The target was a PIN domain-containing protein from Alphaproteobacteria.

Target sequence: MALVADASVGLKWVLQEPDSHLAEALLAAEPDLLVPDFWLGEATNVLWLQVRRQRLTPDEARNGLALLRAVVEPVNTAGMNLHEIALDIGLAVNHSTYDTLYIAFAIAMGATSVVVSDAPFARAMRTHPDLAAMVVPLDAWARSQLVD

Starting minibinder sequence: DDEDREERREARKEAAREFHLEARPWIRIFRKAQAERRRREDDDDDDDDDSDDDDEEWRRDMQSAIEDFKEYAAEQKEAARR

Predicted structure:
């Protein structure tokens, strides 16, 4: 059973945030955790932004990227034709295709769910007639681990 | 032969789970070092040059932790191939 993590969840491994411990638990619990190759590009840009905002030094950003690359093995998405699917989803729920690409990736990989920490994305996907269950907020995932 | 492939797949899943469990202390060290650096900069909010030396120390500590983790990851991959 495979789960997809979006970049916001993975960034919690290398940025100190209130729910970073939940993202750690996800990593430990899920040997089949999947991320697409564009996940790394998105995460890299966020690290750069943290330096611009003076929350990280340049070396901390470089080291953060190295840790992310050590922890995950991003899947090459070339040839999966994700963009048309992502656009259709984005139009259906009126949400950015930067996020709906993760849903398209999960479908292509046969993953069960996409774990996200972005509340607007989760709310948008709840309006989708067929795919609402595919998005699981990180805190909801964590709560499900406490139940037998 | 299909049974052997299934057994290897389950072994890889267990190794990945163990690797992810072992990665947690390293990512915590990384975040803690980062937070400690920011705390020191806040406490030492004057114009002296000591902040540059503190940054270089944190860089070395961070790089060492990353190299240790990369070595650990390489060792786990080598052991799995045996």
């Amino acid at each position: 059973m495979a789960l997809v993590a979006d970049a916001s969840v993975g960034l919690k491994w290398v940025l100190q945030e209130p729910d970073s411990h939940l993202a750690e638990a996800l990593l430990a619990a899920e040997p089949d955790l999947l991320v697409p190759d564009f996940w790394l590009g998105e995460a890299t840009n966020v690290l750069w932004l943290q330096v611009r905002r003076q929350r990280l030094t340049p070396d901390e950003a470089r080291n953060g990227l190295a840790l992310l690359r050590a922890v995950v093995e991003p899947v090459n998405t070339a040839g999966m034709n994700l963009h048309e699917i992502a656009l259709d989803i984005g139009l259906a729920v009126n949400h950015s295709t930067y996020d709906t690409l993760y849903i398209a990736f999960a479908i292509a990989m046969g993953a069960t769910s996409v774990v996200v920490s972005d509340a607007p994305f989760a709310r948008a996907m709840r309006t989708h007639p067929d795919l609402a269950a595919m998005v699981v907020p990180l805190d909801a995932w964590a709560r499900s681990q406490l139940v037998d | 032969d299909d049974e052997d492939r299934e057994e290897r797949r389950e072994a890889r899943k267990e190794a990945a789970r163990e690797f992810h469990l072992e990665a947690r202390p390293w990512i915590r060290i990384f975040r803690k070092a980062q937070a400690e650096r920011r705390r020191r900069e806040d406490d030492d909010d004057d114009d002296d040059d000591d902040s540059d030396d503190d940054d270089e120390e944190w860089r070395r500590d961070m790089q060492s932790a990353i190299e240790d983790f990369k070595e650990y990851a390489a060792e786990q991959k080598e052991a799995a191939r045996r």

All structures and binding outcomes described here were predicted by computation, not measured.

The first design combined W26Y, I27F and F30Y in the binder's first helix and ranked higher than the start, which had no reliable docked position. Phe27 lay against the target's Trp13, Val14, Leu27, Leu67 and Val71, a hydrophobic patch suited to an aromatic ring. Tyr30 rested on target Val14, Glu60, Asn63, Gly64 and Leu67 and hydrogen-bonded to the Glu60 backbone, while Tyr26 only grazed Leu67. All three substitutions were kept, their separate contributions unknown.

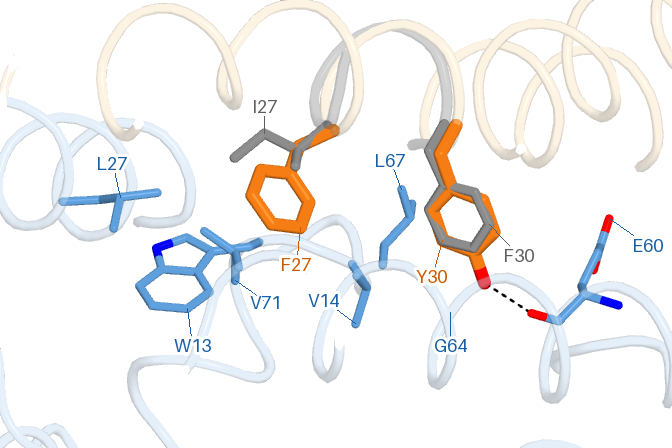
F30Y and I27F near target Val14, Glu60 and Leu67, with old side chains gray, new ones orange and target residues blue. In every panel, a dashed line is a polar contact in that particular model; the description keeps to bonds found in a majority of the models.

With A23E, the design fell far behind in the prediction. The binder's Ala23 had lightly touched target Val71, and with glutamate there no dependable binding pose remained. A larger, charged group probably fitted poorly beside this nonpolar surface.

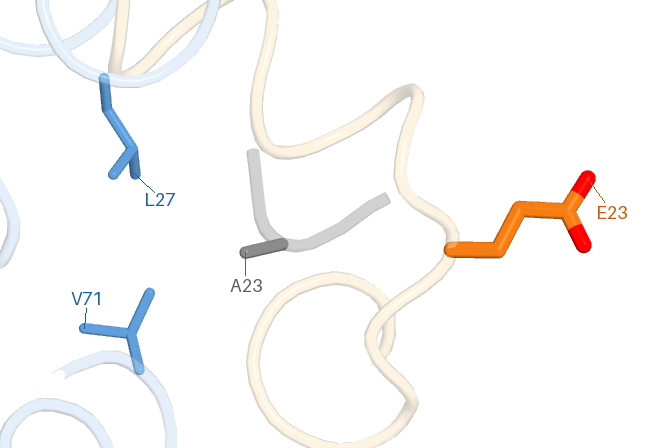
A23E, overlaid on the earlier pose, beside target Leu27 and Val71.

R24V gave a better predicted binder and was carried forward. The binder's Arg24 had formed a salt bridge with target Glu24; valine simply packed against that residue, and binder Arg31 gained contact with target Leu15. Since Arg31 also paired with Glu24, removing a nearby positive charge may have helped it settle.

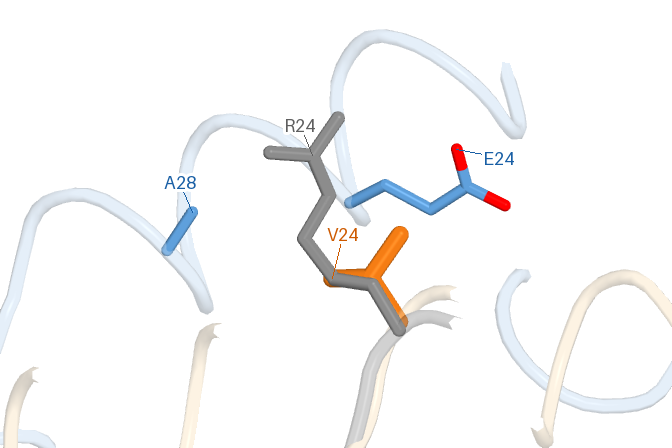
R24V beside target Glu24 and Ala28.

A design carrying F27W, R37I and Q63K ranked far lower and could not be placed reliably on the target. Tryptophan may have been too bulky for the patch that held binder Phe27. Isoleucine could not reproduce Arg37's salt bridge to target Glu60 or its hydrogen bond to the Arg55 backbone. Binder Gln63 had only brushed target Asn63, making the other two substitutions likelier causes.

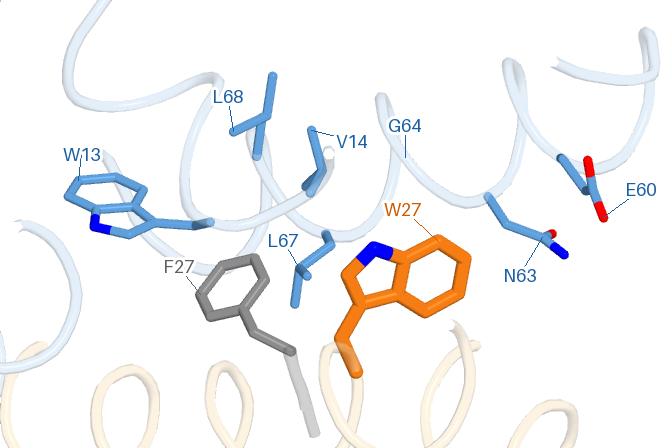
F27W among target Trp13, Val14, Leu67 and Leu68.

Together, A16Q, R31K and R59K came out ahead in the prediction and were retained. Like the arginine before it, binder Lys31 lay along target residues Trp13 to Gln16 and paired with Glu24, but its backbone hydrogen bond went to Lys12 instead of Trp13, and the bond to Gln16 was gone. The binder's own Gln16 touched target Pro31, as alanine had, and position 59 stayed clear of the target. The contacts did not single out a cause.

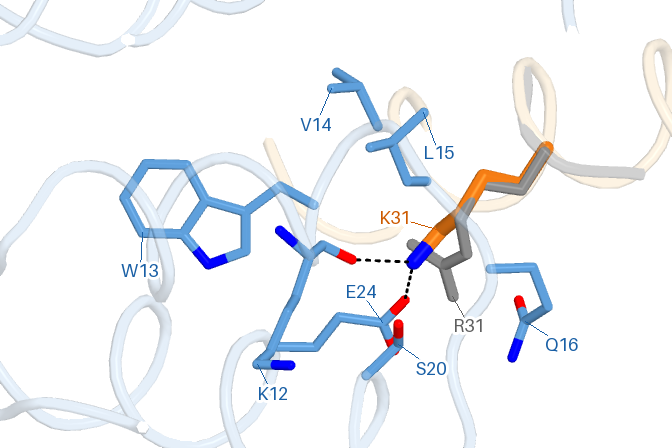
R31K near target Lys12, Trp13, Gln16 and Glu24.

The combination of F19W, F69E and K70A was predicted to bind far worse, with no trustworthy pose. Binder Phe19 had rested on target Val71, and Phe69, in the second helix, on Leu67, Ala70 and Val71; Lys70 had made only glancing contact. Putting a charge against that hydrophobic surface was plausibly costly, though the bulkier Trp19 may also have interfered.

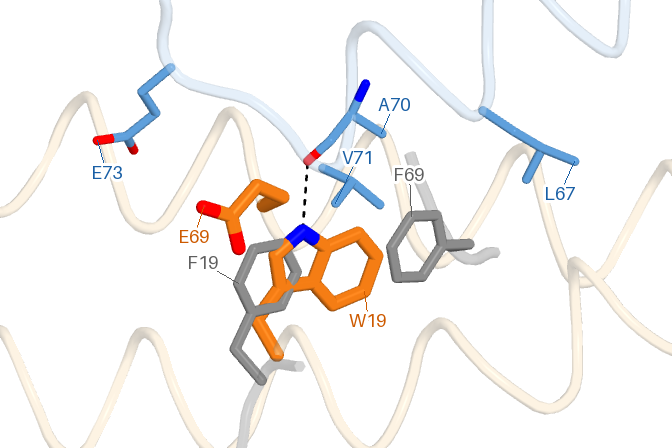
F19W and F69E near target Leu67, Ala70 and Val71.

M62I left the ranking about level and was not adopted. The binder's Met62 had scarcely reached target Asn63, and isoleucine made no lasting contact, as might be expected at the rim. Nearby, binder Lys70 gained target Ala66, while Ile66 lost Leu67 and Phe69 lost Val71.

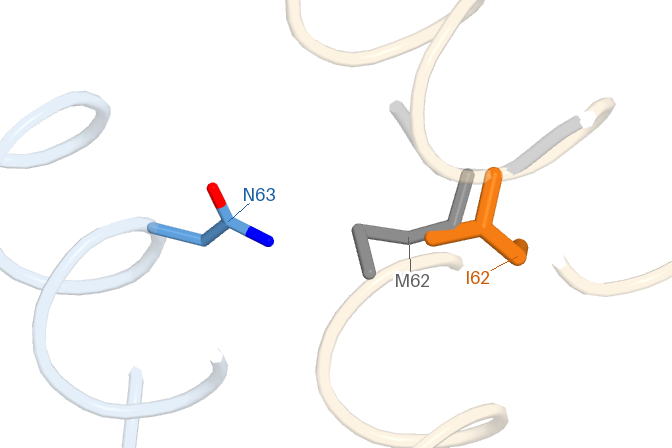
M62I near target Asn63.

H20W made a poorer predicted binder. The binder's His20 had packed against target Leu27 and Pro31 and hydrogen-bonded to the backbones of Leu27 and Glu30. Tryptophan spread farther, reaching Leu33 and Val71, but exchanged those bonds for one to the Val71 backbone. The wider contact apparently did not make up for histidine's polar fit.

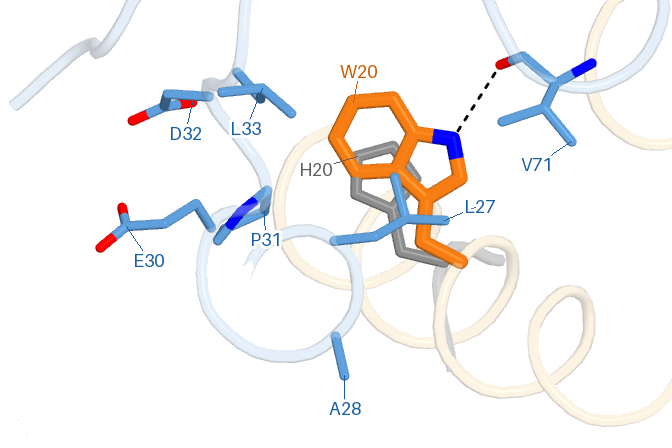
H20W among target Leu27, Glu30, Pro31, Leu33 and Val71.

Y30G ranked far below the best design so far, and the binder's placement became uncertain. Glycine removed the ring that had covered target Val14, Gly64 and Leu67, along with the hydrogen bond to Glu60. It also tends to destabilize helices, so both packing and fold may have suffered.

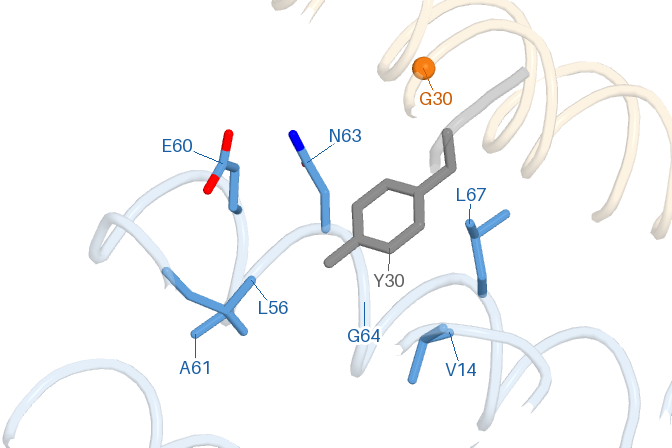
Y30G, overlaid on the earlier pose, near target Val14, Glu60, Gly64 and Leu67.

With R17K, R37D and R38E, the prediction was again far worse and yielded no convincing complex. Binder Arg17 had touched target Pro31, and lysine was a conservative replacement. Arg37 and Arg38, however, had both hydrogen-bonded to the backbone of target Arg55, and Arg37 had paired with Glu60. Acidic side chains could not donate those bonds and were likely repelled by Glu60.

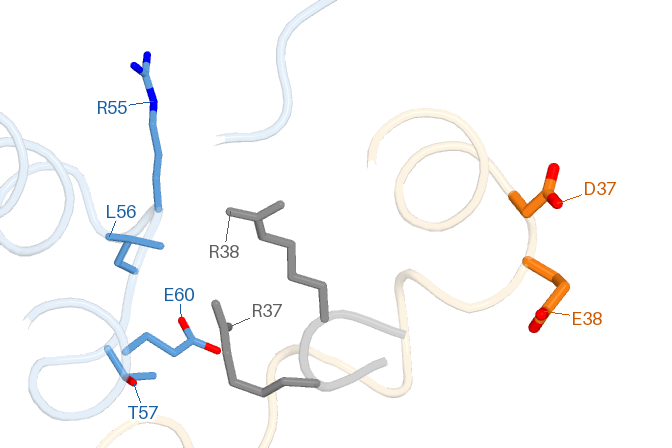
R37D and R38E, overlaid on the earlier pose, near target Arg55, Thr57 and Glu60.

F27T, R37H and F69G together put the design far behind, without a credible pose. The binder lost both phenylalanines that had covered target Leu67 and Val71, and histidine, shorter and mostly uncharged, was an unlikely substitute in Arg37's salt bridge with target Glu60. Any of these losses could have mattered.

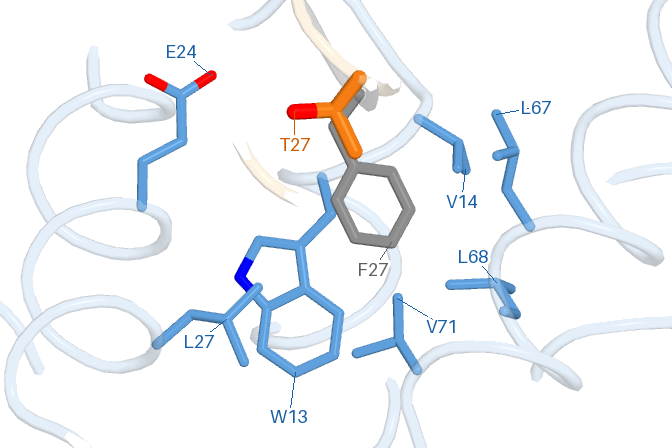
F27T facing target Trp13, Val14, Leu27, Leu67 and Val71.

A design with K13L, Y30F and Q63Y was predicted to bind about as well as the best design so far, which stayed in place. Binder Phe30 kept tyrosine's packing without its hydrogen bond to target Glu60. Leu13 added target Asp32 to the existing Pro31 contact, and Tyr63 leaned on target Asn63 where glutamine had hydrogen-bonded. Unless these effects offset one another, the ring at position 30 mattered more than its hydroxyl.

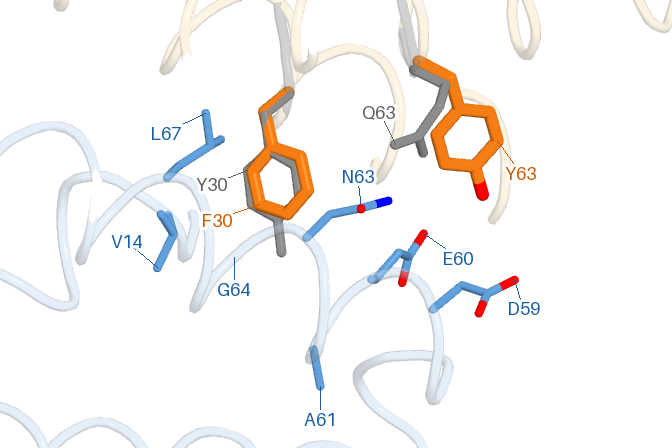
Y30F and Q63Y near target Val14, Glu60, Asn63 and Leu67.

I66V ranked higher and became the best design so far. In the binder's second helix, valine packed against target Asn63 and Leu67 just as isoleucine had, while binder Leu21 lost touch with target Ala28. The smaller side chain may have seated more comfortably, but the contacts offered no clear explanation.

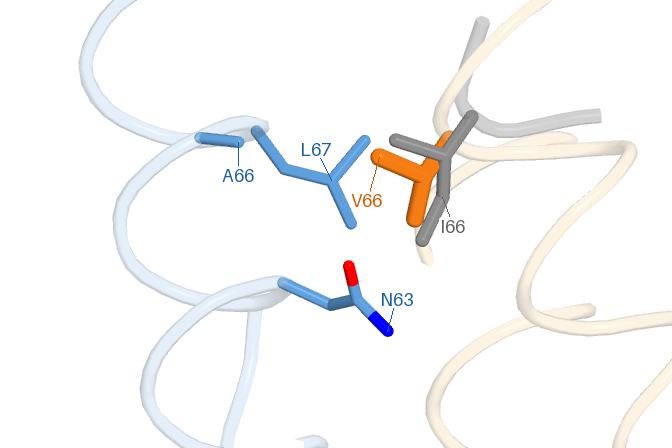
I66V beside target Asn63, Ala66 and Leu67.

Combining H20W, D50A and K70E gave a design predicted to bind worse. Binder Trp20 again traded histidine's backbone bonds for one to target Val71. Glu70 packed on target Ala66, loop position 50 stayed away from the interface, and Leu21 regained target Ala28, but binder Lys77 lost its salt bridge to target Glu73. The result resembled that of H20W alone.

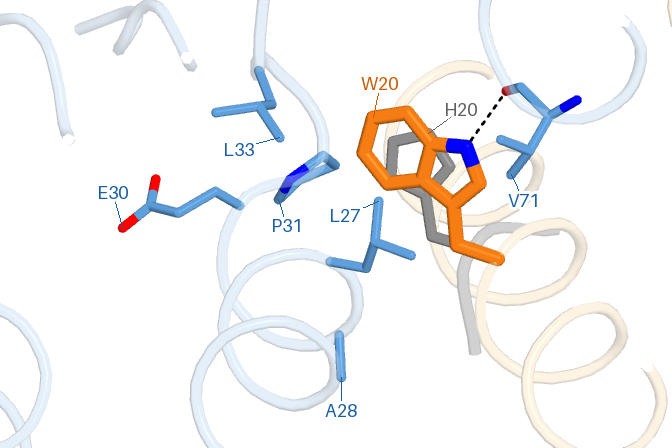
H20W near target Leu27, Glu30, Pro31 and Val71.

A15L, H20W and E41K produced a much poorer predicted binder. Trp20 made the same exchange of hydrogen bonds, and binder Leu21 again touched target Ala28. Neither position 15 nor 41 held a stable contact with the target before or after, so the contacts left the larger drop unexplained.

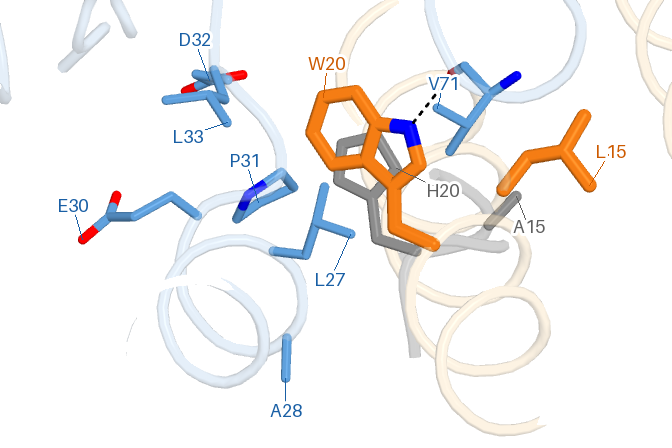
H20W and A15L, with target Leu27, Glu30, Pro31 and Val71.

H20R came out behind in the prediction. The binder's arginine hydrogen-bonded to the backbones of target Glu30 and Leu33 and still touched Leu27, but lost the Leu27 backbone bond and the packing on Pro31. As with tryptophan, a larger side chain seemed to suit this site less well than histidine.

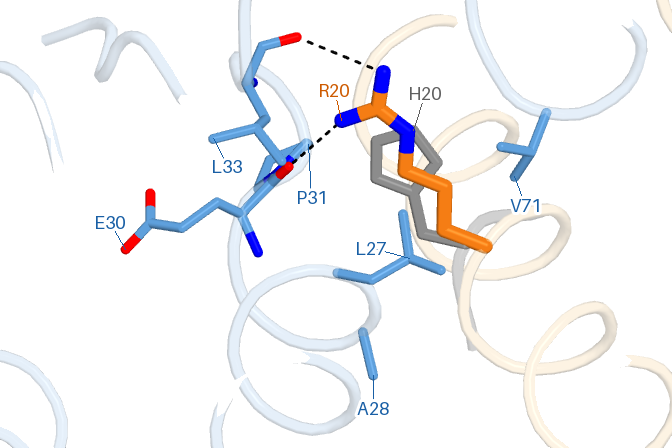
H20R among target Leu27, Glu30, Pro31 and Leu33.

The best design overall carried A16Q, R24V, W26Y, I27F, F30Y, R31K, R59K and I66V. It ranked far higher than the start, and its interface was predicted with confidence.

Final sequence: DDEDREERREARKEAQREFHLEAVPYFRIYKKAQAERRRREDDDDDDDDDSDDDDEEWKRDMQSAVEDFKEYAAEQKEAARR

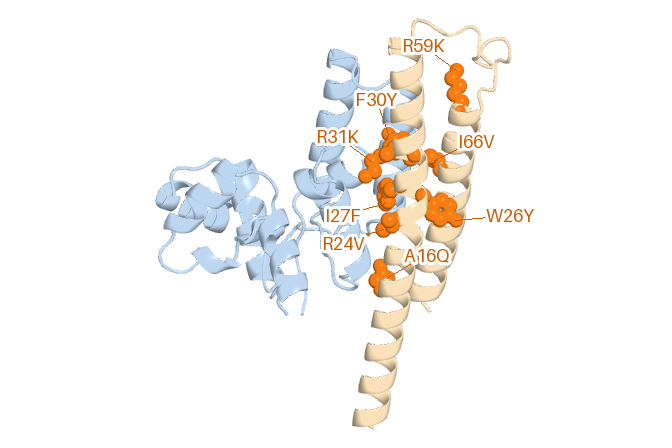
The final complex, with the target pale blue, the binder pale orange and side chains that differ from the start as orange spheres.

The predictions favored hydrophobic cover for the target's Val14, Leu27, Leu67 and Val71. The binder supplied it with phenylalanine at 27, an aromatic ring at 30, phenylalanines at 19 and 69, and the small Ala23 and Val66. Around this core, they favored histidine at binder position 20 for the backbone of target Leu27 and Glu30, and valine at 24. The best design also met the target's acids with positive charges: Arg28 and Lys31 for Glu24, Arg37 for Glu60, Lys13 for Asp32 and Lys77 for Glu73, with Arg37 and Arg38 bonding to the Arg55 backbone.

The clearest things to avoid, according to the predictions, were glutamate at binder position 23, glycine at 30, and tryptophan or arginine at 20. Designs replacing Phe19, Phe27, Arg37, Arg38 or Phe69 also ranked far lower, but always carried several substitutions, so the case for each of those residues was less certain.